# Reading a nanobody interface with FbpA

An arginine is the lone positively charged residue on the helical part of this binding site. It belongs to our target, the Fur-regulated basic protein FbpA from Bacillus.

Target sequence, possibly one domain of the protein: MRERKYSVDERTYTLLEYGKEYLKKTYKETNGASIDPRTLTDEEIMSHGLEFLNERMMEDENVFEIKC

Starting binder, a 118-residue nanobody: QVQLVESGGGLVQAGGSLRLSCAASGSVTSDDYMGWYRQAPGKQRDFLAVIMPYSRTIYADSVKGRFTISRDNAKNTAYLQMNSLKVEDTAVYYCAAIIFDRRVKMYWGQGTQVTVSS

Predicted structure:
């Protein structure tokens, strides 16, 4: 049973925040050799968040909280 | 239970087009996201496109302008129209459902092979 309907803004914010977390971590770990998230649009960051969800779901199914 | 079934894969010439379909079980609703990923041999699975409610879409840079995601809510089916195909588009293509229900949950189809010949 679905207990709460999430708005488009809540869901896009969740993807944006996961994209930022992933890109920031990667940028730090590579000493700036990877993509700097400060250079990207929100859509580009969300694209990386969607990639990150895929990667994490392959490794750990219960990690992802909705951010709001 | 979420079930996703891809179809429409096959062999196609470079420069050609192909349309993939993903039929979703009724437990996937029109408020859920549907998307497409692909995985070439020896590579990580890559994001391609997602469709969100109100026909909002996000595309990976590698496929913008060539691929179009769409959805028919009455049929509970997502589509990926692939144009101007290149040999490097050769991969297994996976449909995904992304469900926001207390947590973010992702479900996959079985995959459909797309092979682009030169």
């Amino acid at each position: 049973m679905r207990e709460r309907k999430y708005s488009v803004d809540e869901r896009t914010y969740t993807l944006l925040e996961y994209g930022k977390e992933y890109l920031k971590k990667t940028y730090k770990e590579t000493n700036g050799a990877s993509i700097d998230p400060r250079t990207l649009t929100d859509e580009e960051i969300m694209s990386h968040g969607l990639e990150f969800l895929n990667e994490r779901m392959m490794e750990d199914e219960n990690v992802f909280e909705i951010k709001c | 239970q979420v079930q996703l079934v891809e179809s429409g894969g096959g062999l196609v010439q470079a420069g050609g087009s192909l349309r993939l379909s993903c039929a979703a079980s009724g437990s996937v609703t029109s408020d859920d996201y549907m998307g497409w990923y692909r995985q070439a041999p020896g590579k990580q699975r890559d994001f391609l496109a997602v469709i969100m409610p109100y026909s909002r879409t996000i595309y990976a840079d590698s496929v913008k302008g060539r691929f179009t995601i769409s959805r028919d809510n009455a049929k509970n089916t997502a589509y990926l129209q692939m144009n101007s195909l290149k040999v490097e588009d050769t991969a297994v293509y996976y449909c995904a459902a992304i469900i926001f229900d207390r947590r973010v949950k992702m479900y996959w189809g079985q995959g459909t092979q797309v092979t682009v010949s030169s």

Every structure and change in binding here is predicted, not measured. Residues are numbered sequentially along each chain, not by an antibody scheme, and CDR1 to CDR3 are the nanobody's binding loops. Each design makes a swap in the running best and is compared with it.

## 1. Phe100Gln

Does Phe100Gln cost us anything in binding? Yes, predicted binding weakens. In CDR3, Phe100 rests against the target's Arg11, Thr14, Leu15 and Ile66, whereas glutamine cannot be placed with confidence. This largely nonpolar patch probably prefers an aromatic ring to a polar amide. We keep phenylalanine.

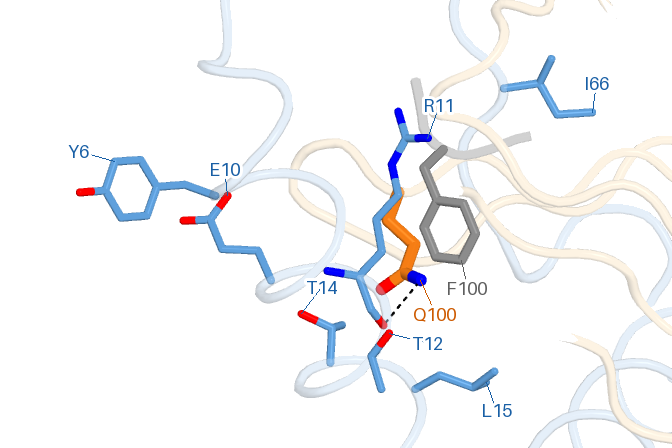
Phe100Gln near target Arg11, Thr14, Leu15 and Ile66, with the old side chain gray, the new one orange and target residues blue. These views use one predicted model apiece and draw its polar contacts as dashes; the discussion ignores those that don't recur across predictions.

## 2. Val28Ile

Is Val28Ile expected to enhance affinity or reduce it? It is expected to do neither. Val28, in CDR1, has no stable contact with the target, and the larger isoleucine only grazes target Arg2. The starting design remains the running best.

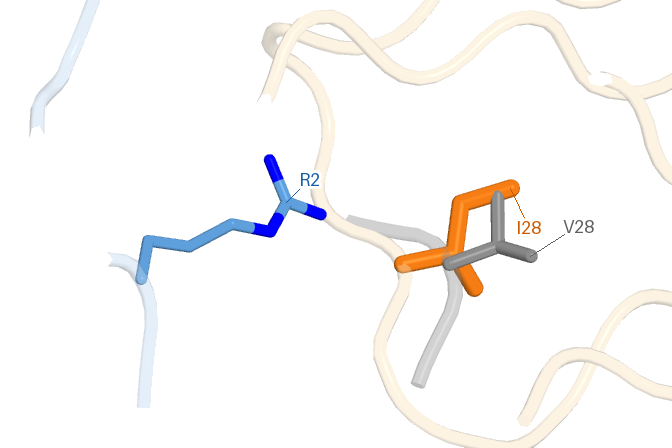
Val28Ile beside target Arg2.

## 3. Tyr59Gly

What is Tyr59Gly likely to do to binding? Next to nothing is predicted. This CDR2 tyrosine only brushes target Ser47, and glycine makes no lasting contact, so the ring seems to contribute little. The swap is left behind.

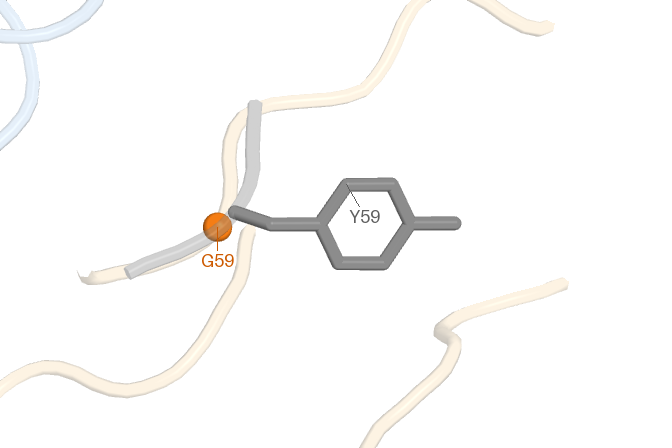
Tyr59Gly, with no target residue close enough to draw.

## 4. Tyr54Ala

Does the Tyr54Ala design gain or lose affinity? Neither; computed affinity is about the same. Tyr54, in CDR2, lies against target Val8, and alanine gives up that apparently dispensable contact. With nothing gained, tyrosine stays.

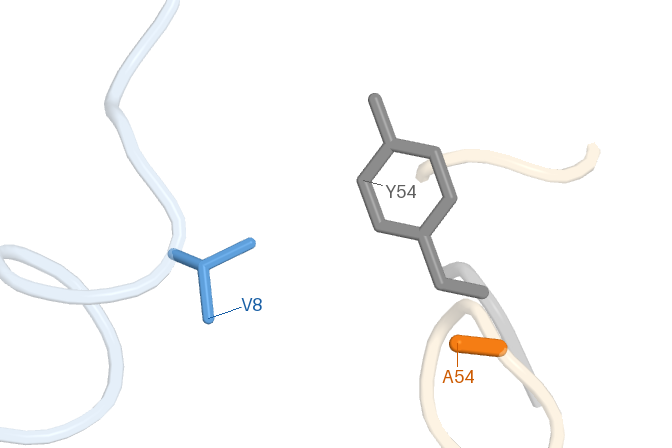
Tyr54Ala beside target Val8.

## 5. Ile58Thr

Can you tell how binding shifts, if at all, with Ile58Thr? Predicted binding hardly shifts. In CDR2, Ile58 meets target Met46 and Ser47, while threonine meets Glu43 and Ser47. The binder's Met52 picks up target Met46, which may compensate, and threonine preserves isoleucine's branched shape. We stay with isoleucine.

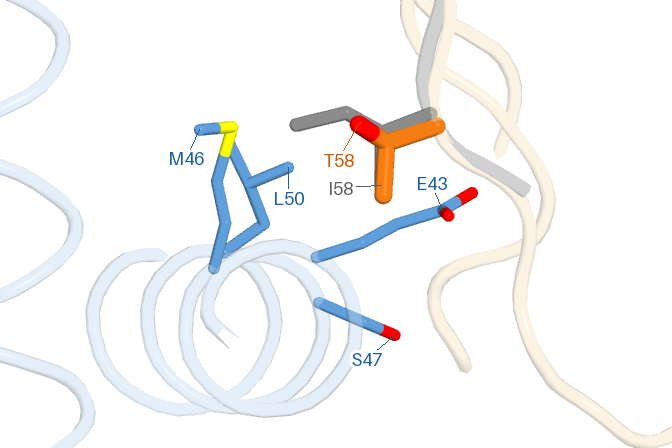
Ile58Thr among target Glu43, Met46, Ser47 and Leu50.

## 6. Arg56Lys

Good or bad for binding: Arg56Lys? Neither, as modelled. Arg56, in CDR2, leans on target Val8, while lysine just reaches target Thr12. Both side chains are long and positive, which may let one stand in for the other. The running best is unchanged.

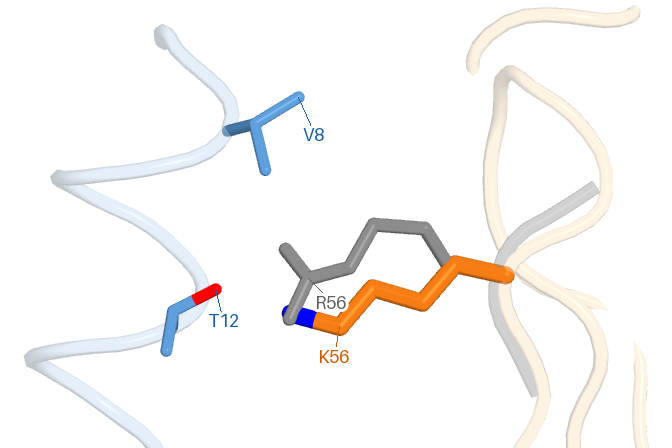
Arg56Lys near target Val8 and Thr12.

## 7. Tyr59Thr

Does Tyr59Thr cost us any binding? No, predicted binding holds. The faint contact with target Ser47 disappears, as it did with glycine. The binder's Asp31 moves its salt bridge from target Lys5 to Arg11, with no evident benefit. We keep tyrosine.

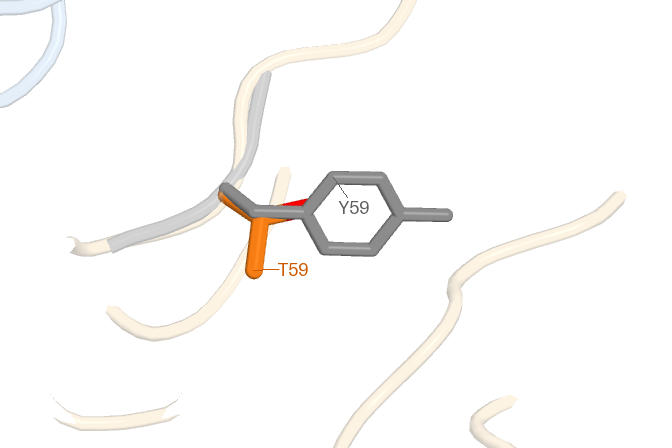
Tyr59Thr, with no target residue near enough to show.

## 8. Tyr33Trp

Should we expect Tyr33Trp to raise affinity or lower it? It is expected to stay about level. At this CDR1 position, both rings lie against target Arg11 and Leu15, so the larger one seems to add nothing useful. Tryptophan is not carried forward.

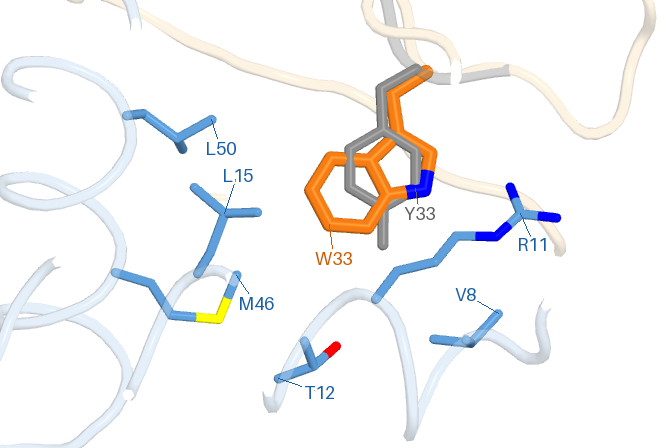
Tyr33Trp with target Arg11, Leu15 and their neighbors.

## 9. Tyr33Asp

What is Tyr33Asp likely to do to binding? It is predicted to enhance it greatly. Aspartate gives up tyrosine's contact with target Leu15, but stays against Arg11 and forms a salt bridge with it. Pairing those opposite charges probably offers what neither ring could.

The neighbors adjust too. The binder's Asp32 replaces Asp31 as the partner of target Lys5, and its Met52 settles against target Val8 and Thr12. This design becomes the running best.

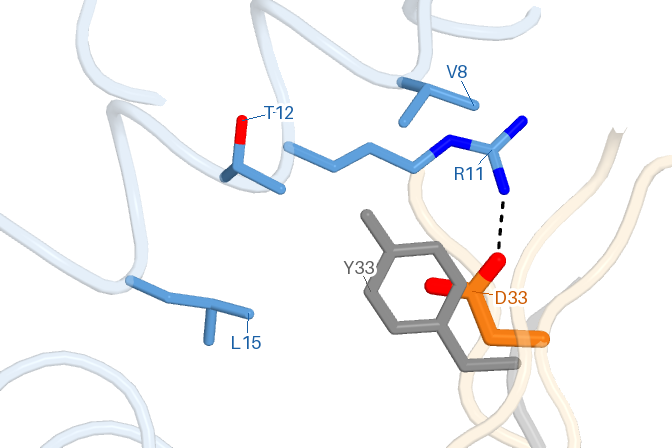
Tyr33Asp near target Val8, Arg11, Thr12 and Leu15.

## 10. Arg102Leu

Does Arg102Leu gain or lose affinity for the target? It loses predicted affinity. In the running best, this CDR3 arginine sits against target Glu3, whereas leucine only skims target Arg2 and Arg4. A nonpolar side chain plausibly suits this highly charged stretch poorly. Arginine stays.

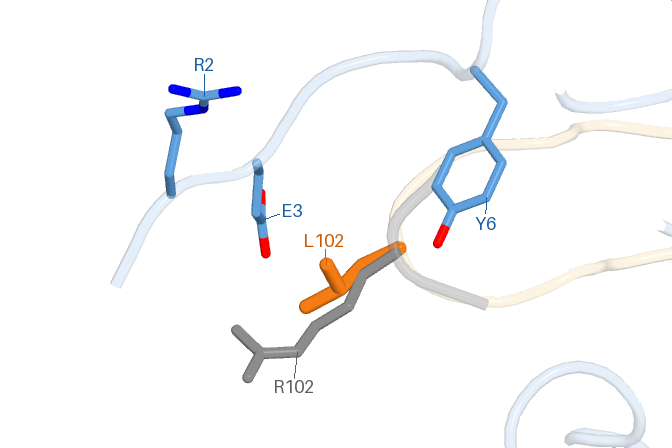
Arg102Leu near target Arg2, Glu3 and Tyr6.

## 11. Arg56Asn

Can you say which way binding moves, if at all, with Arg56Asn? Computed binding shifts downward. Both residues touch target Val8, so the contacts do not explain the drop. Since lysine was tolerated in the starting design, length or positive charge may matter. We keep arginine.

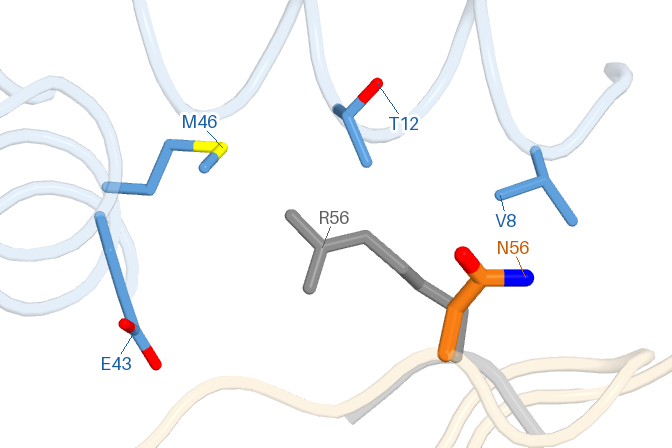
Arg56Asn among target Val8, Thr12, Glu43 and Met46.

## 12. Val104Ile

Is Val104Ile good or bad for binding? Good, by prediction. Val104, in CDR3, touches target Leu53 and shares a backbone hydrogen bond with target Phe64. Isoleucine keeps both and also presses against the target's Met57, Phe64 and Glu65. Its extra carbon probably fills more of the mostly hydrophobic space between helix and strand. The swap joins Tyr33Asp in the running best.

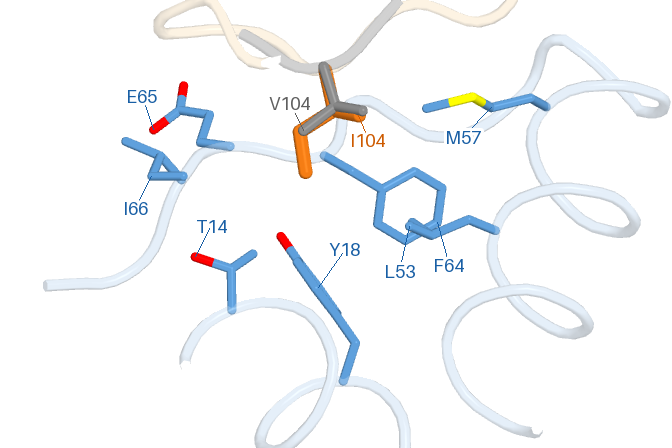
Val104Ile near target Leu53, Met57, Phe64 and Glu65.

## 13. Asp101Thr

Does Asp101Thr cost us anything in binding? No, it brings a predicted gain. Asp101, in CDR3, makes only glancing contact with target Tyr6 and Ile66. Threonine hydrogen-bonds to target Glu3 and nestles along Glu3, Arg4 and Lys5. A neutral hydroxyl likely suits that glutamate better than another negative charge does, though other contacts also rearrange. We carry this swap forward too.

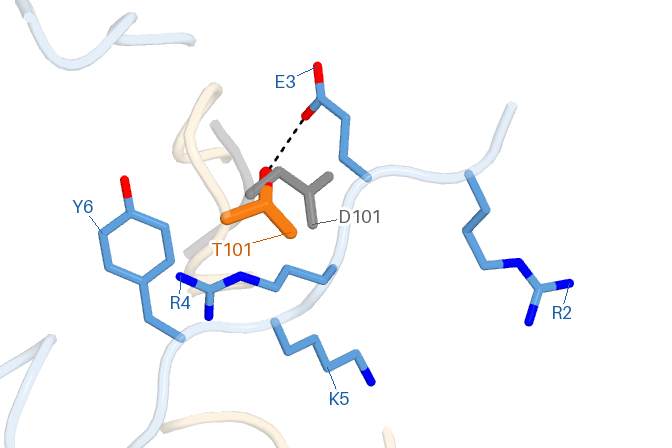
Asp101Thr beside the target stretch from Arg2 to Tyr6.

## 14. Asp33Trp

Is Asp33Trp expected to enhance affinity or reduce it? It is expected to reduce it sharply. Tryptophan covers target Arg11, Thr12 and Leu15 but cannot make aspartate's salt bridge to Arg11. The binder's Asp31 pairs with that arginine instead, while its Asp32 loses target Lys5. Apparently the placement of the negative charge matters more than the breadth of contact. Asp33 stays.

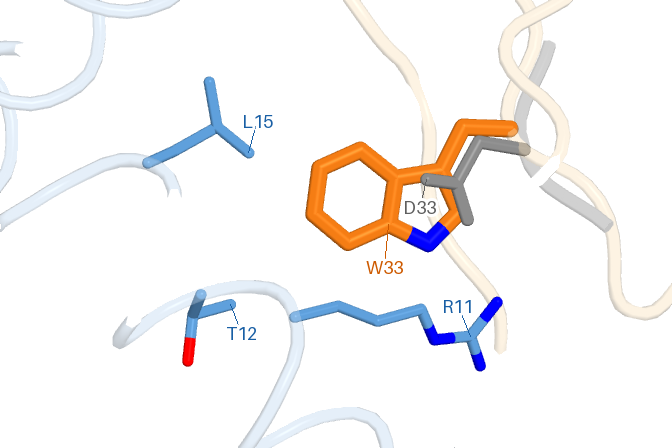
Asp33Trp near target Arg11, Thr12 and Leu15.

## 15. Ile58Ser

What is Ile58Ser likely to do to binding? It is predicted to diminish it greatly. Ile58 now fits against target Met46, Ser47 and Leu50, while serine scarcely reaches Glu43 and Met46. The binder's Arg45 and Phe47 also lose backbone hydrogen bonds to target Asn54 and Glu51, respectively. Threonine was tolerated, albeit in an earlier design, so lost bulk seems a likelier cause than added polarity. We keep isoleucine.

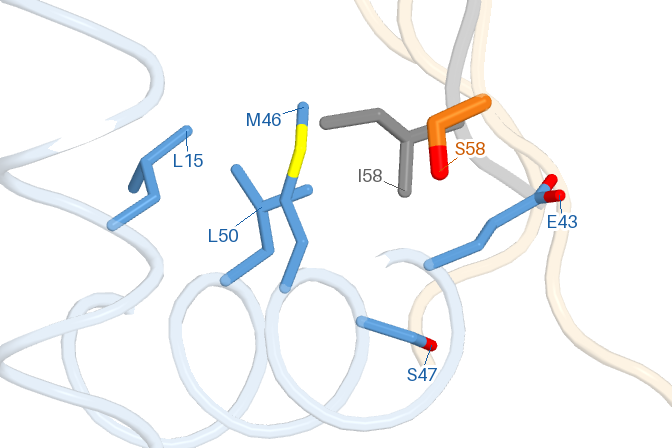
Ile58Ser near target Glu43, Met46, Ser47 and Leu50.

## 16. Tyr59Ser

Would you say Tyr59Ser gains or loses affinity? Neither; modelled affinity is essentially unchanged. Tyrosine's light touch on target Ser47 becomes equally light contact with Glu43 and Ser47, again suggesting a position at the interface's edge. The running best stands.

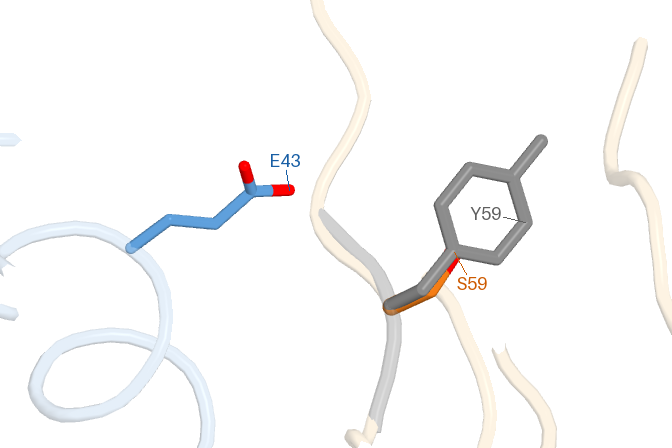
Tyr59Ser beside target Glu43.

## What the predictions favor

The overall best design is Tyr33Asp/Asp101Thr/Val104Ile. It is predicted to bind far better than the start, and its interface is modelled with confidence.

Final sequence: QVQLVESGGGLVQAGGSLRLSCAASGSVTSDDDMGWYRQAPGKQRDFLAVIMPYSRTIYADSVKGRFTISRDNAKNTAYLQMNSLKVEDTAVYYCAAIIFTRRIKMYWGQGTQVTVSS

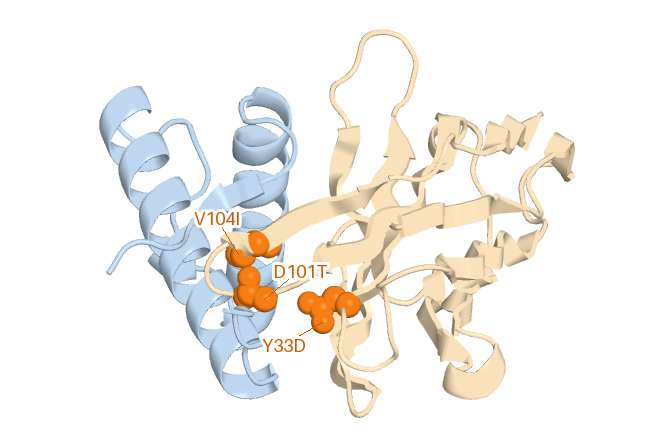
The final complex, with the target pale blue, the binder pale orange and the side chains of Tyr33Asp/Asp101Thr/Val104Ile as orange spheres.

Above all, the predictions favor aspartate at binder position 33, paired with target Arg11. In CDR3 they favor phenylalanine at 100 against the same helix, threonine at 101 beside target Glu3, and isoleucine at 104 against target Leu53 and Met57. They also favor arginine at 102, which in the final model forms a salt bridge with target Glu65. In CDR2, position 56 seems to need a long, positive side chain, and 58 a branched one against the helix bearing target Ser47.

The swaps to avoid put an aromatic ring at 33, asparagine at 56, serine at 58, glutamine at 100 or leucine at 102. Binder positions 28, 54 and 59 accept the swaps tried, but show no predicted gain from them.